Engineer: The target is a DUF2007 domain-containing protein from Bacteroidota.
Target sequence: MEKDWIQVFNTGDTPFAWIVKNALESEDIRAVLLDKTSSPYLNFVPGDIEIYVHQDQAEKALDIIYRMHEDN
Starting binder sequence: ESALEELGKKLVGASKDEQREIVADFLKDDPELRGVSKEKIRVLVIWDDEDGVARVNIYILDPQGKFTFIEVRIPKEELPQ

Structure prediction before any mutation:
């Protein structure tokens, strides 16, 4: 992983991971998905999809993700 | 290890302001992270029913630009009601 890119979200729900990525990109945040769900050694345990953004945009990205998970 | 699980369980039932307070208190014992401002703490609770766990993501935004990410996974049966 490049040192300036940080993980801001992870989920086992593939469709939701893409919704999050699209929400970030709609706000001009470049988001990279790292899909770990295809590991051949984890057939019975679902892997995660990880979402990375550049550290300069991490706080904005987290605020967007917060609003998507509003429960307070 | 179980300290992180207990931290995660406390965070799931807390408001966002309480979550920041709880994390800040937990970090008082960490020599690298103690004293972090609670305004630089974010907690995200992610419910994922498909794999039976809740994910508690803790983000600490250092003023110097360093970013710390901690993930705690809690099986659904261990969550407070």
């Amino acid at each position: 992983m490049e040192k300036d890119w940080i993980q801001v979200f992870n989920t086992g729900d593939t469709p939701f991971a893409w919704i999050v990525k699209n929400a970030l990109e709609s706000e001009d945040i470049r988001a990279v998905l790292l899909d770990k769900t295809s590991s051949p050694y984890l057939n019975f345990v679902p892997g995660d999809i990880e979402i990375y953004v550049h550290q300069d945009q991490a706080e904005k990205a987290l605020d967007i993700i917060y609003r998507m998970h509003e429960d307070n | 290890e179980s300290a992180l699980e207990e931290l995660g369980k406390k965070l799931v039932g807390a408001s966002k302001d309480e979550q920041r307070e709880i994390v800040a208190d937990f970090l008082k014992d960490d020599p690298e992270l103690r004293g972090v401002s609670k305004e630089k703490i974010r907690v995200l609770v992610i419910w994922d029913d498909e794999d039976g766990v809740a994910r508690v993501n803790i983000y600490i935004l250092d003023p110097q630009g360093k970013f710390t990410f901690i993930e705690v996974r809690i099986p659904k049966e261990e969550l407070p009601q």
All structures here are computed, and each change in binding is a structure prediction model's judgment of that variant's interface, not a measurement.

Engineer: Trial 1 makes three mutations to the starting binder, which is the first reference: serine in place of Ala14 in a loop, and glycine in place of Arg55 and phenylalanine in place of Tyr59, both on strand 2. What is the predicted effect?

Analyst: The predicted effect is negative, so the reference stays as it is. The model finds no dependable placement on the target for either design, so there are no trustworthy contacts to compare. The drop can't be explained from the interface or assigned to one mutation.

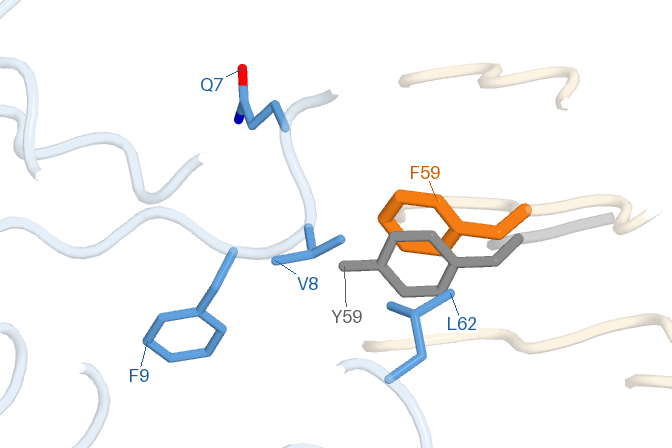
Phenylalanine in place of the binder's Tyr59, with the old side chain in gray, the new one in orange and the target's Gln7, Val8, Phe9 and Leu62 in blue. In every panel, a dashed line is a polar contact in that particular model; a bond that most other predictions lack is treated as absent in the text.

Engineer: Trial 2 turns to lysine in place of both Arg20 and Glu21 on helix 2, plus glycine in place of Phe69 on strand 3. Does binding go up or down?

Analyst: Computed binding goes down, and none of the three mutations is kept. Glycine removes the whole aromatic side chain at position 69, while Glu21 changes from negative to positive. Which of these matters is unclear, because the docked arrangement remains unreliable before and after.

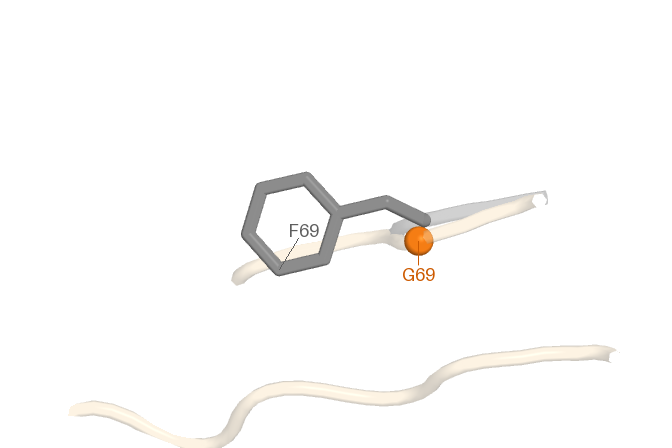
Glycine in place of the binder's Phe69, with the old binder laid onto the new pose and no target residue close enough to be drawn.

Engineer: Trial 3 puts glutamate in place of the binder's own Asp48 on strand 1, lysine in place of Arg55 on strand 2 and isoleucine in place of Glu71 on strand 3. How does the modelled interface respond?

Analyst: It is predicted to be neutral overall, and the reference is unchanged. Two of the swaps keep their charge, Asp48 to glutamate and Arg55 to lysine, while isoleucine gives up the negative charge of Glu71. With no reliable pose, the contacts can't say whether effects cancel or are simply absent.

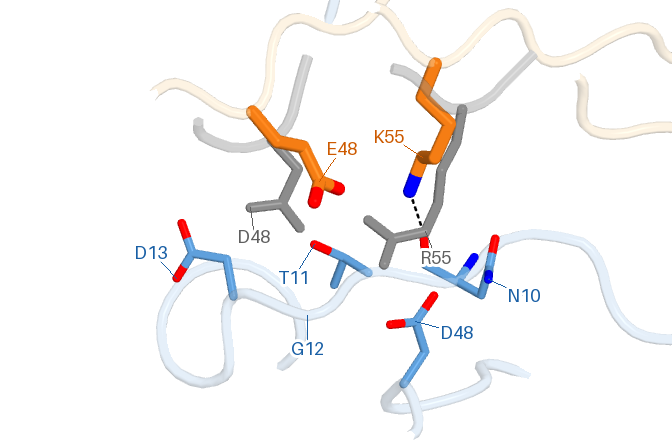
Lysine in place of the binder's Arg55 and glutamate in place of its Asp48, near the target's Asn10, Thr11, Gly12, Asp13 and Asp48.

Engineer: In trial 4, arginine stands in place of Lys16 on helix 2, glutamine in place of Ile46 on strand 1 and leucine in place of Phe67 on strand 3. What happens?

Analyst: The modelled interface improves, and all three mutations carry forward as the new reference. A dependable pose now appears. Arg16 hydrogen-bonds to the backbone of the target's Tyr66 and His69 and lies against Tyr66 and Glu70. Gln46 touches Phe9 and hydrogen-bonds to Thr11 and to the backbone of Asn10. Leu67 sits among Ile6, Val8 and Leu62. The new side chains plausibly match polar and greasy patches respectively, but the trial doesn't separate their contributions.

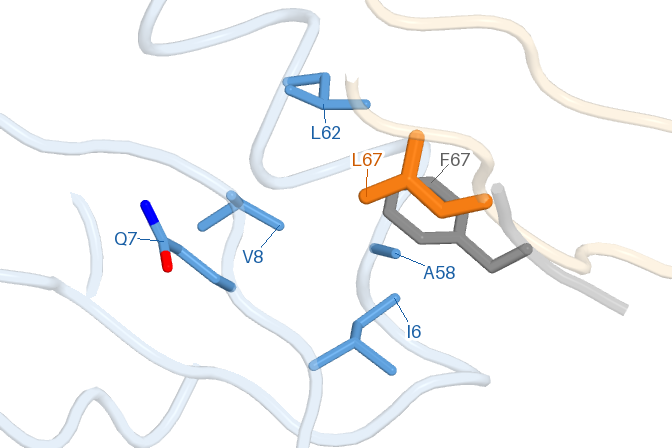
Leucine in place of the binder's Phe67, near the target's Ile6, Gln7, Val8, Ala58 and Leu62.

Engineer: Trial 5 changes one residue of that reference: tryptophan in place of Leu67 on strand 3. Is the larger side chain tolerated?

Analyst: It is predicted to improve binding, and tryptophan joins the reference. Leu67 touched Ile6, Val8 and Leu62; Trp67 lies against Ala58, Glu59 and Leu62, and its backbone hydrogen-bonds to Gln55. Elsewhere, Arg42 gains a salt bridge with Glu59 and Lys66 gains one with Asp4, while Arg20 and Gln46 each lose a hydrogen bond and Leu44 leaves Tyr66. The likely reason is tryptophan's larger aromatic surface, which can cover more of this side of the target.

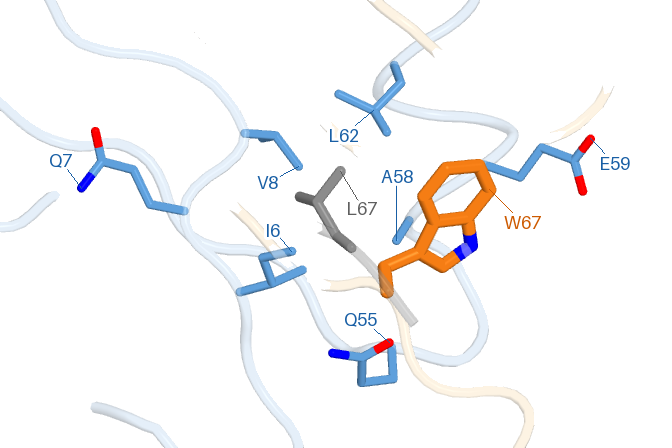
Tryptophan in place of the binder's Leu67, near the target's Ile6, Gln7, Val8, Gln55, Ala58, Glu59 and Leu62.

Engineer: Trial 6 is another single mutation, asparagine in place of Tyr59 on strand 2. It swaps a large aromatic side chain for a small polar one. What does the model make of it?

Analyst: The predicted effect is positive, and Asn59 is carried forward. Tyr59 hydrogen-bonded to the backbone of Val8 and rested against Val8 and Leu62. Asn59 hydrogen-bonds to the backbone of Gln7 instead and keeps only the Leu62 contact. A compact polar side chain probably fits better here, even though it covers less greasy surface.

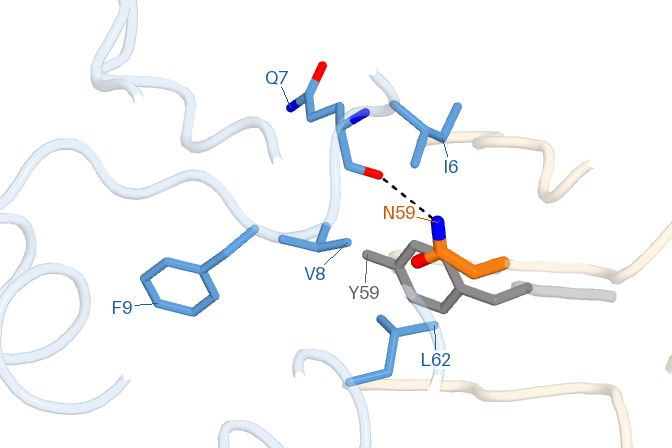
Asparagine in place of the binder's Tyr59, near the target's Ile6, Gln7, Val8, Phe9 and Leu62.

Engineer: Trial 7 replaces charge with grease at two places: leucine in place of Arg42 on strand 1 and valine in place of Lys66 on strand 3. It also puts alanine in place of Val43 on strand 1. What is the result?

Analyst: Computed binding goes down by a large margin, and the reference holds. Arg42 formed salt bridges with Glu59 and Asp63; Leu42 touches only Leu62 and Tyr66. Lys66 loses its salt bridge with Asp4 and its contact with Gln55, whereas residue 43 merely brushes Tyr66 in both versions. Losing positive charge opposite acidic residues is a likely factor, though the mutations aren't separated.

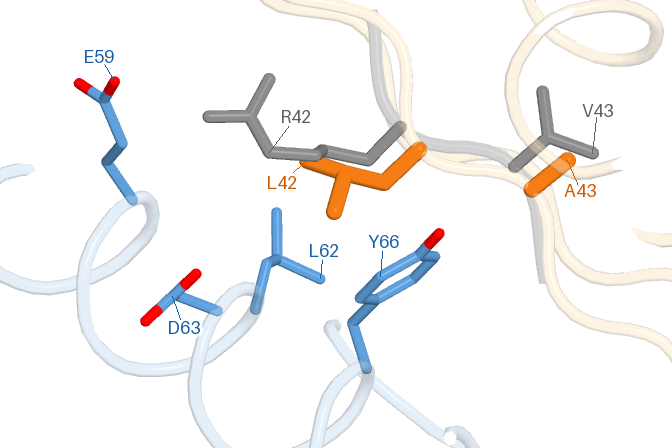
Leucine in place of the binder's Arg42 and alanine in place of its Val43, near the target's Glu59, Leu62, Asp63 and Tyr66.

Engineer: Trial 8 combines arginine in place of Lys40 in a loop, lysine in place of Leu44 on strand 1 and tryptophan in place of Arg55 on strand 2. Does the interface hold?

Analyst: The modelled interface deteriorates badly, to the point where the pose is no longer dependable, so nothing is kept. In the reference, Lys40 pairs with Glu59, Leu44 lies against Phe9 and His69, and Arg55 pairs with the target's Asp48. Arginine at 40 preserves the charge, so the likelier problems are a charged residue beside Phe9 and a lost positive charge opposite Asp48.

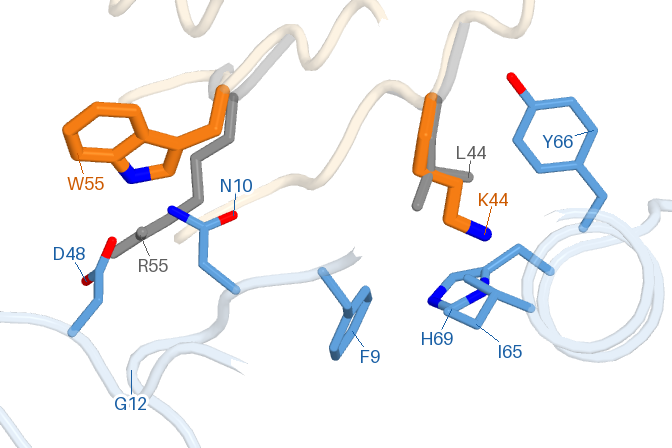
Lysine in place of the binder's Leu44 and tryptophan in place of its Arg55, with the variant laid onto the earlier design's pose, near the target's Phe9, Asn10, Gly12, Asp48, Ile65, Tyr66 and His69.

Engineer: Trial 9 has arginine in place of Glu5 on helix 1 and of Gln19 on helix 2, and leucine in place of Lys76 in a loop. None of the original residues has a lasting contact with the target. Does that make them neutral?

Analyst: No, the trio is predicted to be beneficial, and all three mutations enter the reference. Arg19 only grazes Asn72, and positions 5 and 76 still reach nothing. Nearby, Arg16 gains a hydrogen bond to the backbone of Glu70 and rests against that residue, while the backbone of Val45 hydrogen-bonds to Asn72. Lys40 loses its packing against Glu59. The direct contacts don't explain how the mutations produce the gain, or which one matters.

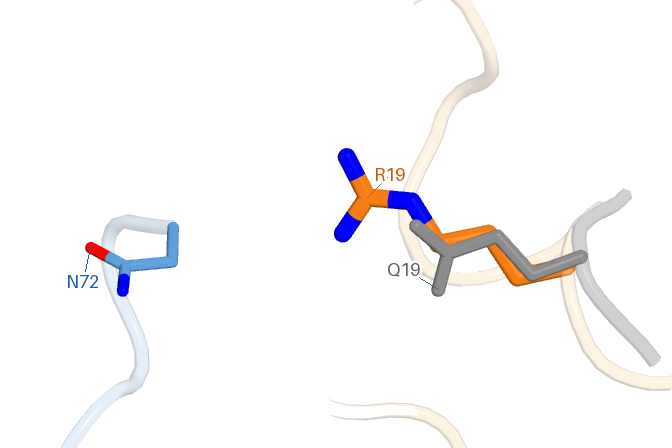
Arginine in place of the binder's Gln19, near the target's Asn72.

Engineer: Trial 10 isolates position 16 on helix 2, with glutamate in place of Arg16. What does reversing the charge do?

Analyst: It is predicted to impair binding, so Arg16 stays. The arginine hydrogen-bonds to Tyr66 and to the backbone of His69 and Glu70, and lies against Tyr66 and Glu70. Glutamate keeps only the contact with Tyr66, and Val45's backbone bond to Asn72 also disappears. A negative side chain is probably a poor match for a site that includes Glu70.

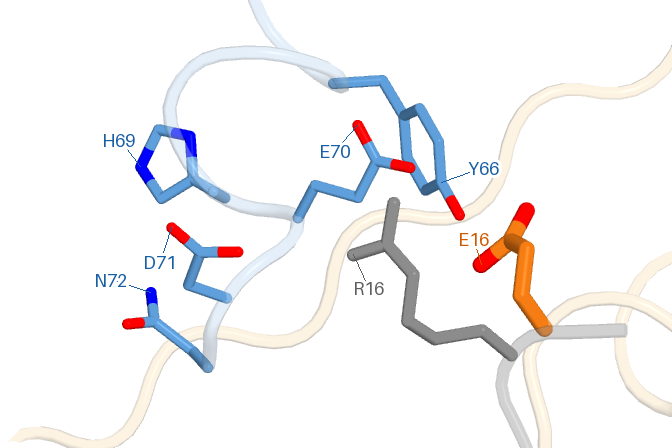
Glutamate in place of the binder's Arg16, near the target's Tyr66, His69, Glu70, Asp71 and Asn72.

Engineer: Trial 11 puts asparagine in place of Arg42 and isoleucine in place of Gln46, both on strand 1, and serine in place of Arg73 on strand 3. How does that compare with the reference?

Analyst: Far worse: the combination is predicted to be strongly deleterious, and the reliable pose is lost. Arg42 had paired with Glu59 and Asp63, and Arg73 with the target's Asp48. Gln46 had touched Phe9 and bonded to the backbone of Asn10. Removing two positive charges that face acidic residues likely contributes, but isoleucine's share can't be isolated.

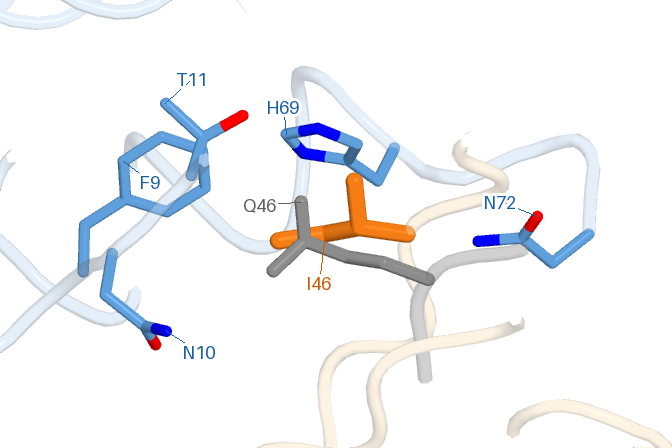
Isoleucine in place of the binder's Gln46, near the target's Phe9, Asn10, Thr11, His69 and Asn72.

Engineer: Trial 12 brings tyrosine back in place of Asn59 on strand 2, with serine in place of Gln46 on strand 1 and of Phe69 on strand 3. Does tyrosine's extra surface compensate for the smaller serines?

Analyst: It doesn't; the predicted effect is strongly negative, and the reference remains. Tyr59 recovers its contacts with Val8 and Leu62 and its bond to the backbone of Val8. Ser46, however, loses Phe9 and the backbone of Asn10, and Ser69 only skims Ile6 and Gln7, where Phe69 was well packed. Serine is probably too small to fill either place, though Tyr59 may also contribute to the loss.

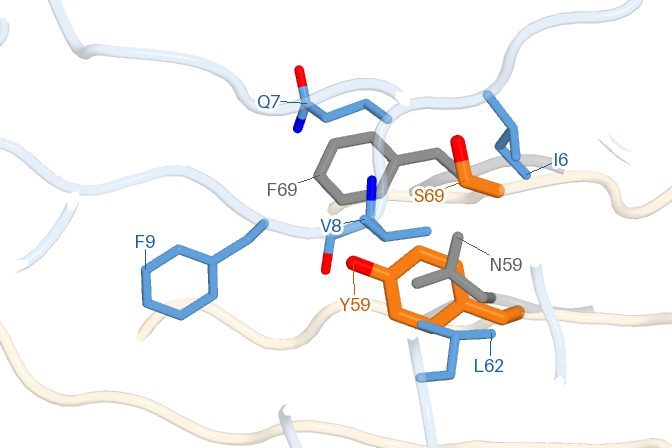
Tyrosine in place of the binder's Asn59 and serine in place of its Phe69, near the target's Ile6, Gln7, Val8, Phe9 and Leu62.

Engineer: Trial 13 adds bulk on two strands: leucine in place of Val53 on strand 2, and phenylalanine in place of Lys66 and isoleucine in place of Thr68 on strand 3. Lys66 has a salt bridge to lose. Does binding suffer?

Analyst: Computed binding stays about level, and the reference is retained. Phe66 gives up the salt bridge with Asp4 but keeps its contact with Gln55 and adds one with Lys3. Residue 53 reaches no target residue in either form, and residue 68 makes only slight contact with Ile6. The new packing may offset the lost charge pair, although the other mutations could mask an effect.

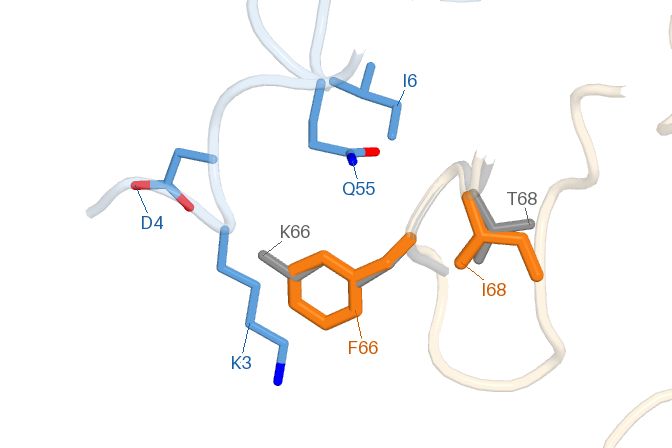
Phenylalanine in place of the binder's Lys66 and isoleucine in place of its Thr68, near the target's Lys3, Asp4, Ile6 and Gln55.

Engineer: Trial 14 tests isoleucine in place of Thr68 on strand 3 by itself. Does it matter alone?

Analyst: It is predicted to be neutral, and Thr68 stays in the reference. Both side chains make the same slight contact with Ile6. The extra greasy surface probably gains little because so little of it meets the target.

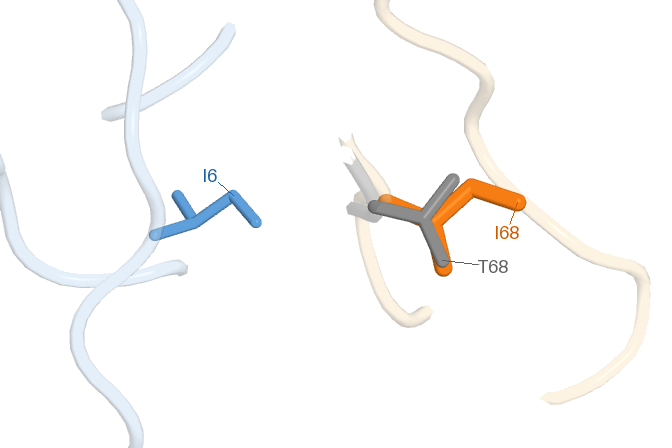
Isoleucine in place of the binder's Thr68, near the target's Ile6.

Engineer: Trial 15 uses leucine in place of Arg16 on helix 2, glutamate in place of Leu44 on strand 1 and tyrosine in place of Phe69 on strand 3. What is the verdict?

Analyst: The modelled interface deteriorates sharply, leaving no dependable pose, and the reference is kept. Arg16's hydrogen bonds near the end of the target's chain are gone, as are Leu44's contacts with Phe9 and His69 and Phe69's with Ile6 and Gln7. An acidic group is a likely mismatch beside Phe9, but the three effects remain tangled.

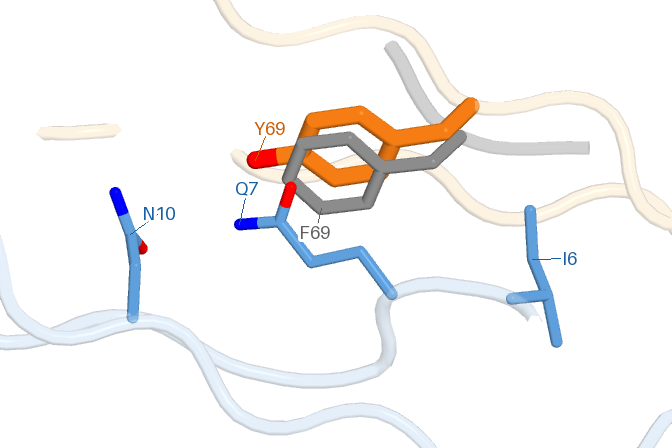
Tyrosine in place of the binder's Phe69, with the variant laid onto the earlier design's pose, near the target's Ile6, Gln7 and Asn10.

Engineer: Trial 16 returns to tyrosine in place of Asn59 on strand 2, now with lysine in place of Arg20 on helix 2 and tyrosine in place of Trp47 on strand 1. Does position 59 accept it in this setting?

Analyst: The set is predicted to impair binding severely, so Asn59 remains. Tyr59 again contacts Val8 and Leu62 and bonds to the backbone of Val8 rather than Gln7. Arg20 only grazed Asp63, and residue 47 has no lasting contact in either form. Arg16 loses its bonds to the backbone of His69 and Glu70, and Val45 loses Asn72. Tyrosine's bulk may suit this spot poorly, in line with trial 6, but the size of the drop isn't explained by position 59 alone.

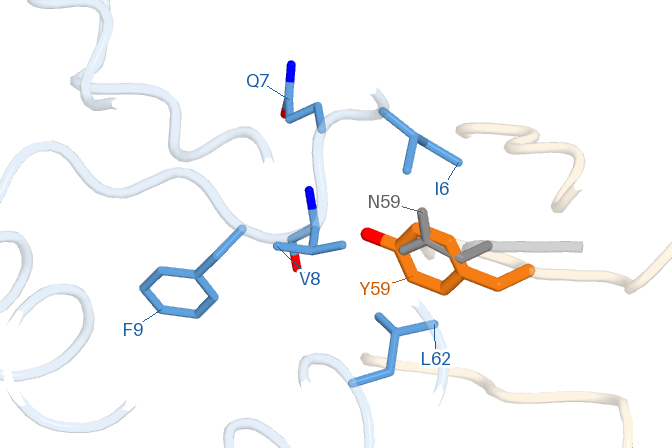
Tyrosine in place of the binder's Asn59, near the target's Ile6, Gln7, Val8, Phe9 and Leu62.

Engineer: Trial 17 tries smaller side chains: aspartate in place of Glu39 in a loop, threonine in place of Gln46 on strand 1 and threonine in place of Asn59 on strand 2. Can threonine do the job of either amide?

Analyst: Computed binding falls heavily, and the reference stands. Thr46 touches His69 but loses Phe9 and the bond to the backbone of Asn10. Thr59 still meets Leu62 but no longer bonds to the backbone of Gln7. Glu39 had only slight contact with Glu59, and Lys66's salt bridge with Asp4 is lost as well. Threonine lacks the amide group of both residues it replaces, which probably costs those polar contacts.

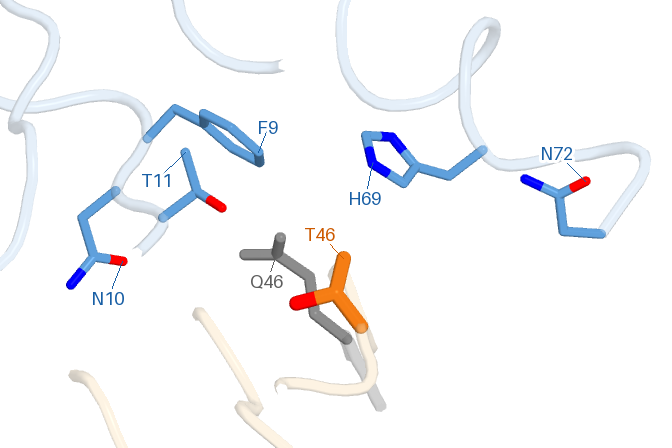
Threonine in place of the binder's Gln46, near the target's Phe9, Asn10, Thr11, His69 and Asn72.

Engineer: Trial 18 has methionine in place of Arg19 on helix 2, arginine in place of Val43 on strand 1 and glutamate in place of Arg55 on strand 2. What follows from the charge reversal at 55?

Analyst: The predicted effect is strongly negative, and no mutation is adopted. Arg55 had a salt bridge with the target's Asp48; Glu55 places a second negative charge near it. Arg43 makes no more contact with Tyr66 than Val43 did, and Met19 loses the slight touch on Asn72. Arg16 also loses its backbone bonds to His69 and Glu70. Repulsion at Asp48 is a likely contributor, not a proven sole cause.

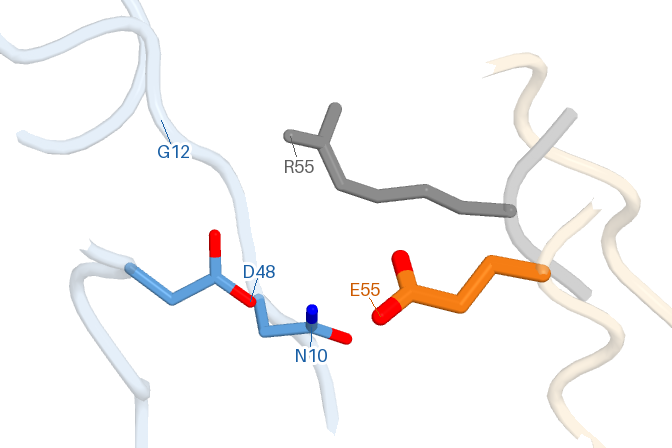
Glutamate in place of the binder's Arg55, near the target's Asn10, Gly12 and Asp48.

Engineer: Which design is the overall best, and what does it contain?

Analyst: It is the reference set in trial 9, predicted to be far better than the starting binder. It carries Arg5, Arg16, Arg19, Gln46, Asn59, Trp67 and Leu76.
Final binder sequence: ESALRELGKKLVGASRDERREIVADFLKDDPELRGVSKEKIRVLVQWDDEDGVARVNINILDPQGKWTFIEVRIPLEELPQ

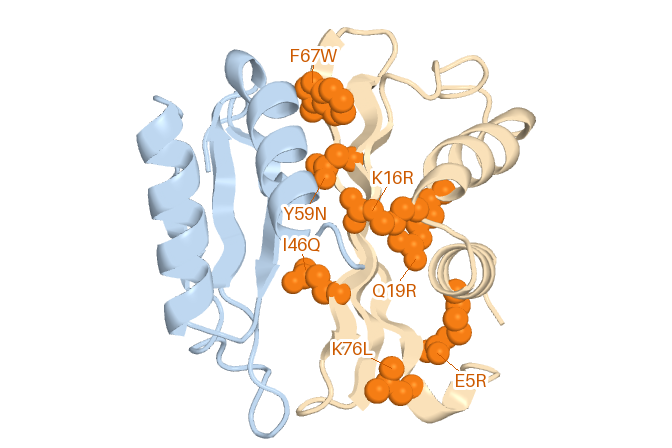
The whole final complex, with the target in pale blue, the binder in pale orange and the side chains that differ from the start shown as orange spheres.

Engineer: What does this target want from a binder?

Analyst: The predictions favor positive side chains opposite its acidic residues. Arg42 faces Glu59 and Asp63, Lys40 faces Glu59, and Arg55 and Arg73 face Asp48. Every trial that removes the charge at 42 or 73 is predicted to be far worse, but always alongside other mutations. At 55, the losses also come in combinations, and lysine in trial 3 is uninformative without a reliable pose. Arg16 has firmer support, since glutamate alone is predicted to weaken binding. Lys66 looks more flexible: phenylalanine is tolerated in a combination.

Engineer: And away from the charges?

Analyst: Large aromatic surface is favored at 67, where tryptophan beats leucine in a single mutation, reaching Ile6, Ala58, Glu59 and Leu62 in the final model. Phe69 covers Ile6 and Gln7, and Leu44 covers Phe9 and His69. Replacements at both accompany losses, though never in isolation. Compact amides suit two places: Asn59, which alone improves on tyrosine, and Gln46, whose support comes only from combinations. Position 68 appears indifferent to a greasier side chain.

The things to avoid are negative charge at 16 and, with less certainty, at 55 near Asp48; charged side chains at 44; and small replacements at 46 and 69. Whether any of these designs really binds remains unknown.